# Side-chain substitutions in a minibinder for a MerR-family regulator

The starting design is a minibinder of 67 residues that rests its third helix against a MerR-family transcriptional regulator from Acidobacteriota. All structures and binding effects described here are computed, and none has been tested by experiment.

Target sequence: MPLTVTNLARACGLSRSTVLYYESMGLLKAARRGTGNYRVYGERDLQRLRQVCLYRGAGLKLGDIRSILDRPLSDAAGVLERRLVELSGEIERLRDHQRAIARLLKKTDQLRRLPMVTKEKWVEIMKAAGFSAEDMHRWHAEFEKSAPQEHQEFLEFLHIPAEEVRSIRERSR

Starting binder sequence: MSLEEIVGEGLRIAREEIRKGKTEREVVRKVMKRMREILKDYYNPHNVRLLLAAIEAFMKWFKRKNQ

Predicted structure:
Amino acid sequence: MPLTVTNLARACGLSRSTVLYYESMGLLKAARRGTGNYRVYGERDLQRLRQVCLYRGAGLKLGDIRSILDRPLSDAAGVLERRLVELSGEIERLRDHQRAIARLLKKTDQLRRLPMVTKEKWVEIMKAAGFSAEDMHRWHAEFEKSAPQEHQEFLEFLHIPAEEVRSIRERSR
Amino acid sequence: MSLEEIVGEGLRIAREEIRKGKTEREVVRKVMKRMREILKDYYNPHNVRLLLAAIEAFMKWFKRKNQ
């Protein structure tokens, strides 16, 4: 069944402009033109776009995706492994930056600034007050009961990933 | 003040009011009055609001745990 750009984009949760960008990058073949000069895509184009979205969800660069789309999965393993190593290095560099900023903030400790609040620090403080892991679940329940929007925002403030935030809040109801 | 010192001051007040036999509402109110006084000069009021809410929930549970 023929697909318009809009239908193709909707099927993959993408904007129309993103699909057109991918076409311009060679990730989709150039569309055929139907009556009225509309772009027309087929089932093969949909399957290829879904593969692009899968690899993008894994954090691959578009150029790497282009290099593996038409190749057996065994040929893709090297590209995936190289990208994993690159990501690991990037994470470590970002962590070095965090540590440097933390050291600078300690040097300004005498200024009246809101202290850095992290998940680890908050948990440490609660444990020092005698809270067990079970007590922390009950604290979440109390927080959700009394101030649900602030509970959501506080967990985000601690940089807890959205899926984990959702799970915590569901258990707190 | 560090975060440990801020929460520690709240805990000190809570323990004293619990020893006096105060209700949860009275304990929490007194703790939160002090927390607002300590934090009033911070220049990110959104984050102060979140921290105050987290501390309030913590003090309610702390009172219940120590009844």

Along the binder's third helix, L50, A54 and F58 meet a largely aromatic target surface that includes W122, F131, F143, F154 and F157. Acidic target residues border it, and the binder pairs R49 with E150 and E153, K60 and R64 with E142, and K65 with D135. The first helix lies against the target's I125 and A129, while the binder's Y42 and Y43 sit by the target's R113.

Each step makes one substitution in the binder and compares the result with the running best.

## 1. What does Y42R do at the end of the second helix?

Y42R is predicted to impair binding severely, and the starting design remains the running best. The tyrosine lies against the target's R113, L114 and P115. The arginine variant cannot be placed reliably on the target, so its contacts are unknown. Losing the ring and bringing a positive charge near R113 are both possible causes.

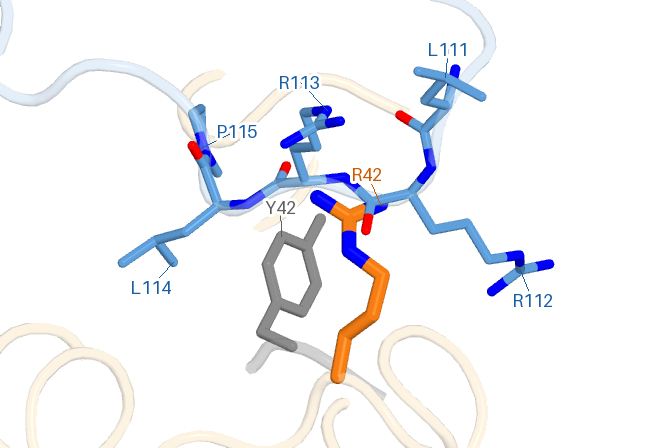
Y42R laid onto the earlier pose, with the old side chain in gray, the new one in orange and target residues L111 to P115 in blue. Throughout, dashed lines are the polar contacts of just the one model drawn; the description keeps to bonds found in a majority of the models.

## 2. How does A57R fare in the middle of the third helix?

A57R ranks higher and becomes the running best. Alanine touches the target's E142 and F143, whereas arginine lies against F143 and forms a hydrogen bond with S146. The longer reach plausibly helps. The binder also shifts, bringing its Y43 to the target's F157 and its H46 to R99 and A102, while its Y42 leaves R113, so the predicted gain may not be purely local.

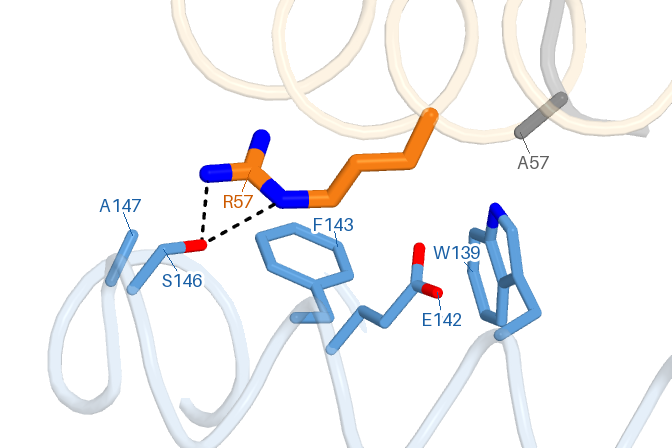
A57R with the target's E142, F143 and S146.

## 3. What follows from L11I in the first helix?

With L11I, computed binding goes down sharply, so leucine stays. Both side chains only graze the target's A129, and that contact does not explain the result. Isoleucine branches closer to the backbone, which might disturb the helix or the binder's internal packing.

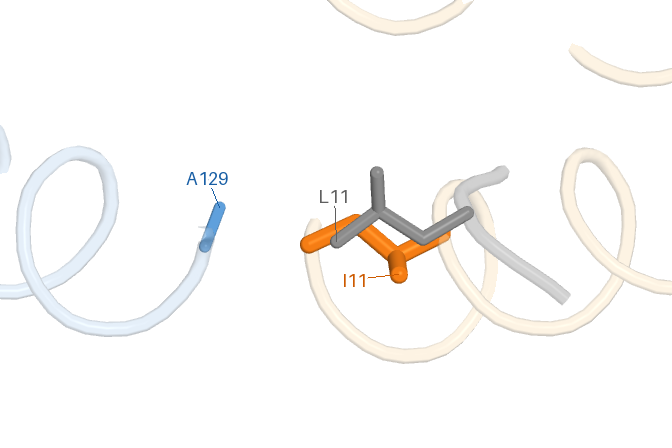
L11I beside the target's A129.

## 4. What happens when W61R trades a ring for a charge?

W61R brings a large predicted loss and is set aside. Tryptophan covers the target's A129, G130 and F131 and donates a hydrogen bond to D135. In a shifted pose, arginine forms a salt bridge with D135 but also sits against the target's positively charged R138. The new ion pair probably cannot make up for that repulsion and the lost nonpolar contact.

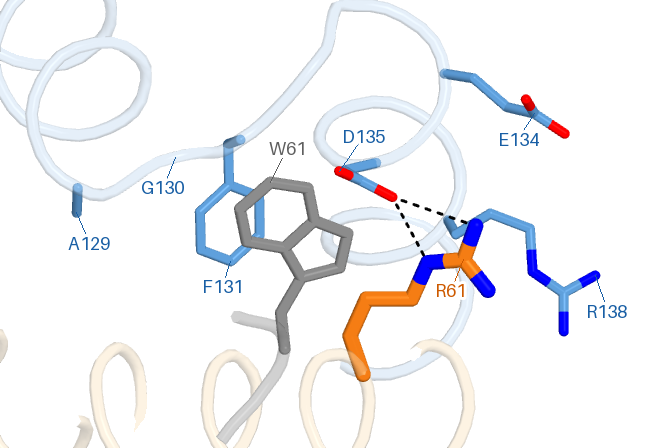
W61R among the target's A129, G130, F131, D135 and R138.

## 5. How does L50H compare with the running best?

L50H ranks far lower and is not kept. Leucine sits between the target's F154 and the side chains of E150 and E153. Histidine touches E153 and F157, losing E150 and F154 as the binder moves. A flat, polar ring seems a poor substitute for leucine at this edge of the aromatic surface.

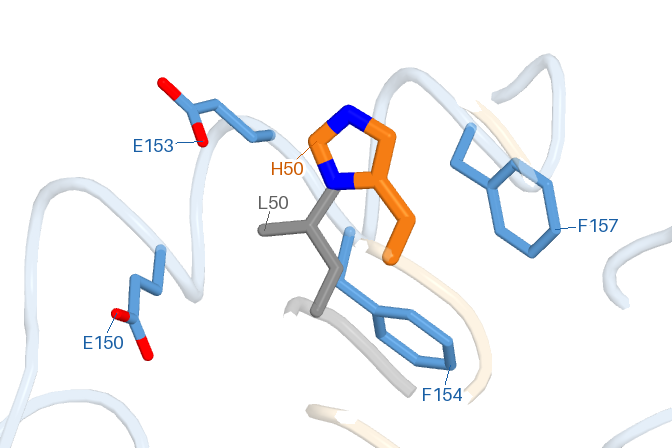
L50H with the target's E150, E153, F154 and F157.

## 6. What about a nonpolar ring there, with L50F?

L50F is computed to be unfavorable, though less so than histidine, and leucine remains. Phenylalanine retains the target's E150, E153 and F154 and adds F157, while the binder's Y43 loses its own contact with F157. Touching more residues need not mean a closer fit, and shape appears to matter here along with hydrophobicity.

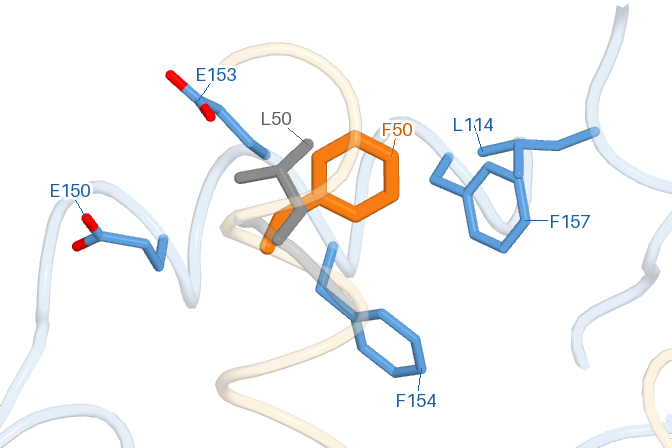
L50F against the target's E150, E153, F154 and F157.

## 7. What is the effect of N47K early in the third helix?

N47K is predicted to impair binding greatly and is dropped. Asparagine and lysine both touch the target's F157, so the direct contact offers little explanation. Nearby, the binder's Y43 loses F157 and its H46 loses R99 and A102. A charge beside the aromatic ring may be costly if it is partly shielded from water.

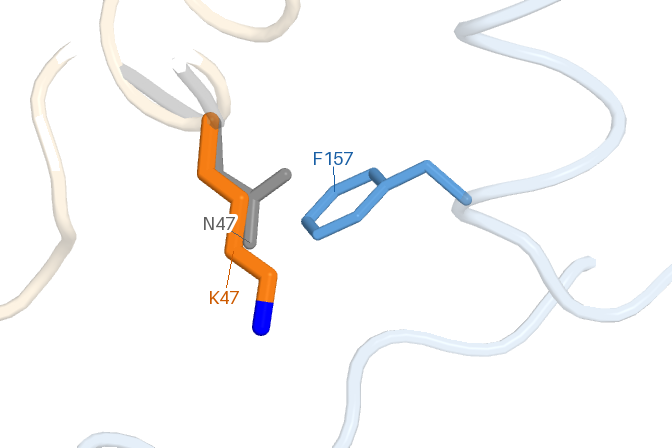
N47K beside the target's F157, with the old binder laid onto the new pose.

## 8. What does shortening a side chain with R64A do?

R64A leaves computed binding about level, and the running best keeps arginine. The salt bridge to the target's E142 disappears, and alanine finds no lasting partner. That bridge seems to contribute little, as is common for ion pairs that must compete with water.

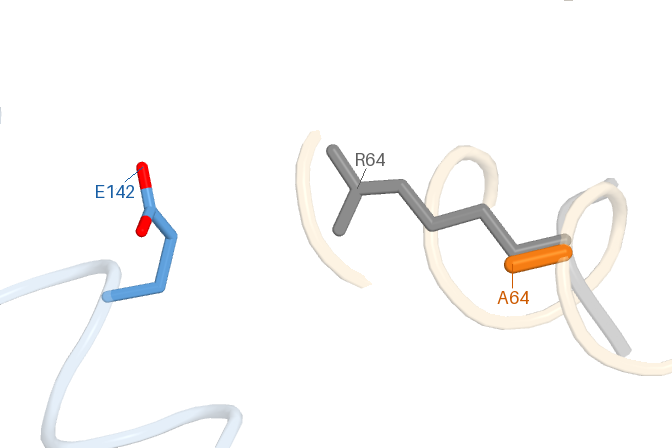
R64A and the target's E142.

## 9. How does L50K fare near the target's glutamates?

Computed binding goes down steeply with L50K, which is not carried forward. Leucine's contacts with the target's E150, E153 and F154 give way to contacts with E153 and F157, and lysine forms no salt bridge with either glutamate. As with histidine, losing nonpolar contact with F154 is a likely cost, despite the acidic surroundings.

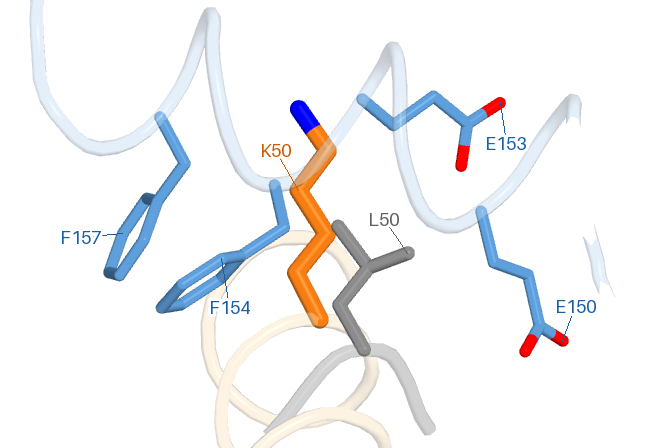
L50K near the target's E150, E153, F154 and F157.

## 10. What comes of adding one carbon with V7I?

V7I ranks about the same, so valine stays. Valine touches the target's I125, and isoleucine reaches W122 as well. There appears to be room for the extra carbon, but filling it brings no clear predicted benefit.

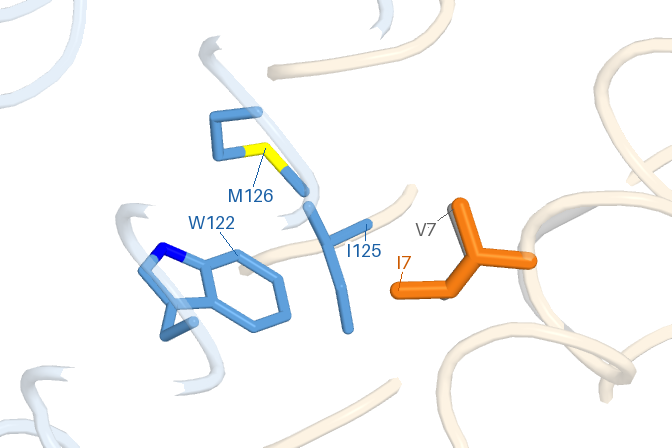
V7I with the target's W122, I125 and M126.

## 11. How does the interface respond to A54Y?

A54Y is computed to be strongly unfavorable and is discarded. Alanine nestles among the target's W122, W139 and F154, with a backbone hydrogen bond to W139. Tyrosine instead meets F154 and F157 in a shifted pose, without that bond. The ring is probably too large for the space and displaces the helix.

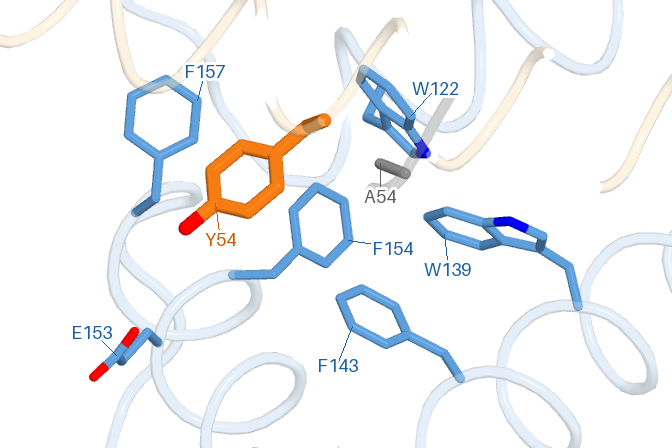
A54Y among the target's W122, W139, F143, F154 and F157.

## 12. What does an aliphatic side chain do in W61I?

W61I is predicted to improve binding and joins A57R in the running best. Isoleucine gives up tryptophan's hydrogen bond to the target's D135 and its contacts with A129 and G130, keeps F131, and adds R138 and W139. The binder's F62 now settles against the target's A129 and F131. Together with step 4, this suggests that a compact nonpolar fit matters more here than a polar link to D135.

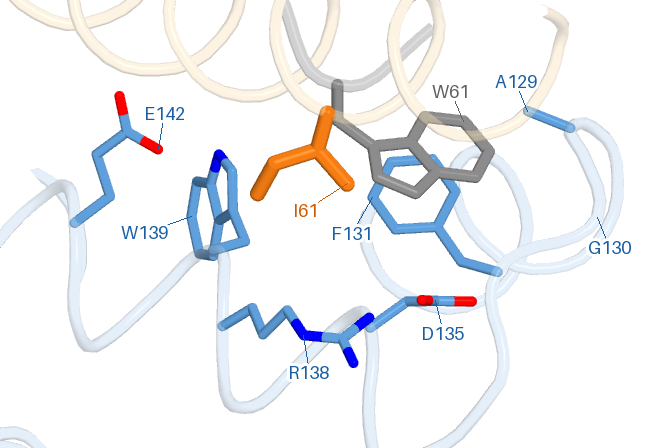
W61I with the target's F131, D135, R138 and W139.

## 13. How does the polar substitution L11T turn out?

L11T gives a large predicted loss against the new running best, and leucine is retained. Leucine touches the target's A129, while threonine holds no consistent contact and the binder shifts. Threonine and isoleucine both branch next to the backbone, so their shared outcome may reflect a need for leucine's shape or its greater tendency to form a helix.

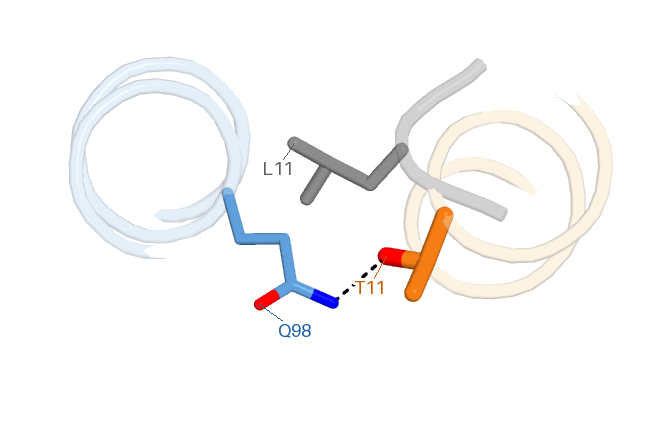
L11T with the target's Q98, the old binder laid onto the new pose.

## 14. What does an amide bring in L50N?

L50N ranks lower and is left behind. Asparagine forms a hydrogen bond with the target's E153 but lacks leucine's contacts with E150 and F154. Although the two side chains are similarly branched, the polar bond apparently does not repay the lost nonpolar packing.

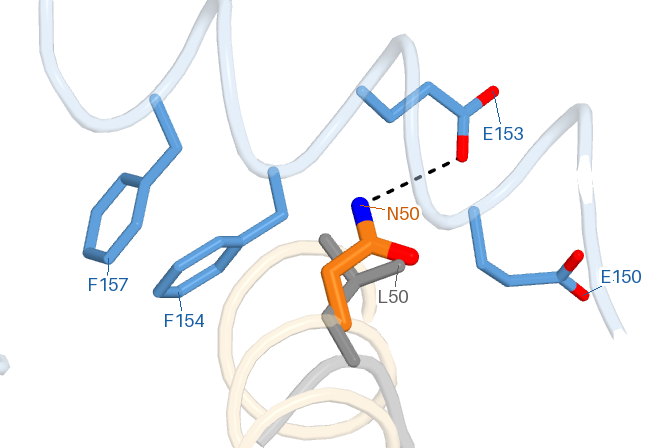
L50N beside the target's E150, E153 and F154.

## 15. What happens when N47Q lengthens an amide?

Computed binding is essentially unchanged by N47Q, and asparagine stays. Both amides touch the target's F157. The binder's H46 loses the target's R99 and A102 here too, so those losses alone are unlikely to explain step 7. The contrast points more toward lysine's charge than toward added length.

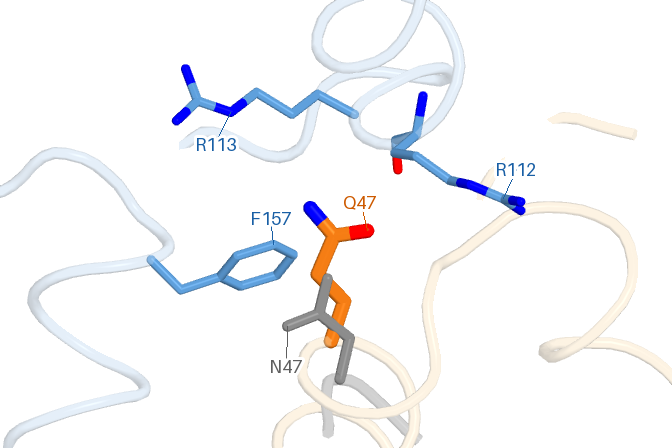
N47Q with the target's R112, R113 and F157.

## 16. How does H46K fare at the start of the third helix?

H46K makes no clear difference to predicted binding and is not adopted. Histidine lies against the target's R99 and A102 and forms a hydrogen bond with E153, whereas lysine merely brushes E153. The histidine's contacts therefore seem dispensable.

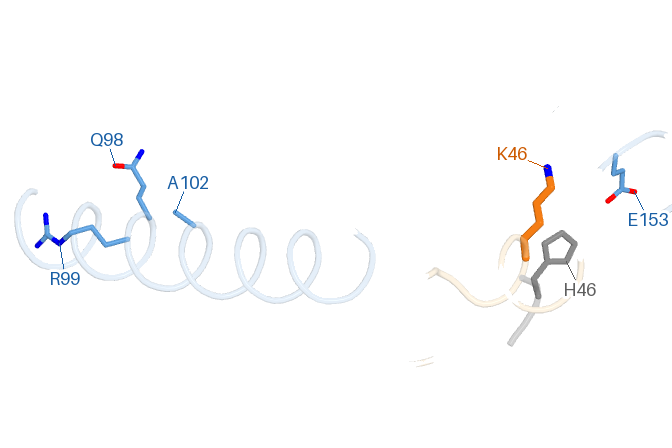
H46K near the target's R99, A102 and E153.

## 17. What does removing a charge with R57M do?

R57M ranks roughly level with the running best, which keeps arginine. Methionine loses the hydrogen bond to the target's S146 but lies along E142, F143 and S146. This suggests that arginine's predicted advantage over alanine owes more to a long side chain covering the surface than to its charge or hydrogen bond.

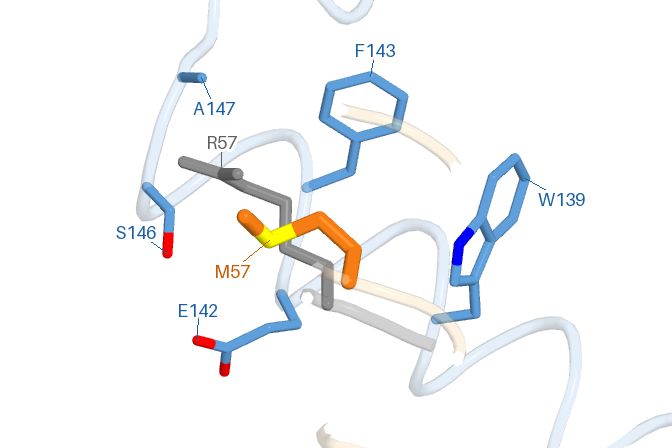
R57M against the target's E142, F143 and S146.

## 18. What follows when H46D introduces an acid?

H46D is computed to be about neutral, so histidine remains. Aspartate gives up the contacts with the target's R99, A102 and E153 and makes no persistent ones of its own. With either charge tolerated, this position probably lies at the margin of the interface.

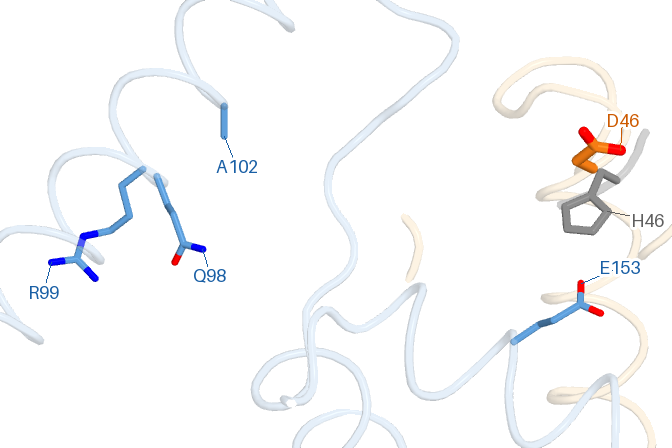
H46D with the target's Q98, R99, A102 and E153.

## 19. What does the added hydroxyl of F62Y do?

F62Y yields neither a clear predicted gain nor a loss, and phenylalanine stays. Both rings rest on the target's A129 and F131. The hydroxyl makes no hydrogen bond to the target, so the shared ring seems to supply the contact.

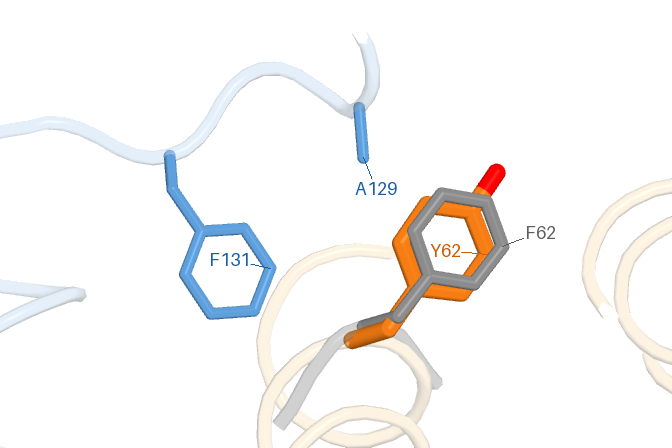
F62Y beside the target's A129 and F131.

## Which design ranks highest overall?

The best design of the series carries A57R and W61I. It ranks far higher than the start, and its interface is predicted with confidence.

Final binder sequence: MSLEEIVGEGLRIAREEIRKGKTEREVVRKVMKRMREILKDYYNPHNVRLLLAAIERFMKIFKRKNQ

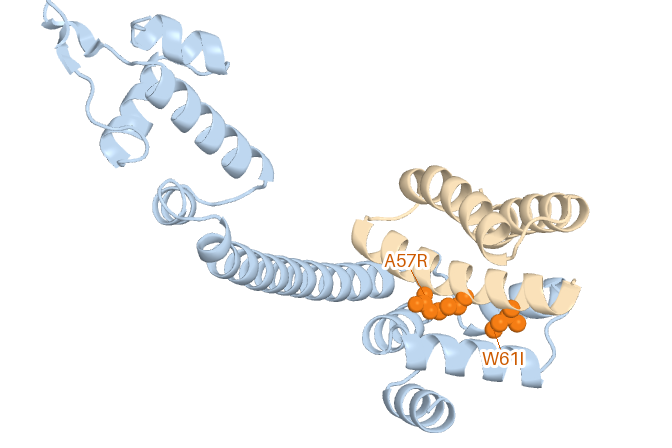
The whole final complex, with the target in pale blue, the binder in pale orange and the side chains from A57R and W61I as orange spheres.

## What does this target want from a binder?

The predictions favor a helix that fits closely against the target's aromatic surface, with binder positions 50, 54, 57 and 61 at its center. Leucine is preferred at 50, by the target's F154, and a small alanine at 54, by W122 and W139. Position 57 suits a long side chain over the target's F143, either arginine or methionine. At 61, compact nonpolar isoleucine ranks best against the target's F131 and W139. The binder's F58 also lies on this surface, though no substitution tests it.

Around that center, the predictions favor leucine at binder position 11 and a neutral amide at 47. Tyrosine ranks far above arginine at 42 in the starting design, although it is not among the final contacts. Positions 7, 46, 62 and 64 tolerate the substitutions tried.

The computed results argue against bulk at 54, polar or aromatic replacements at 50, branching near the backbone at 11, and positive charge at 42, 47 or 61. On the whole, they favor well-fitted packing over a hydrogen bond or salt bridge gained at its expense.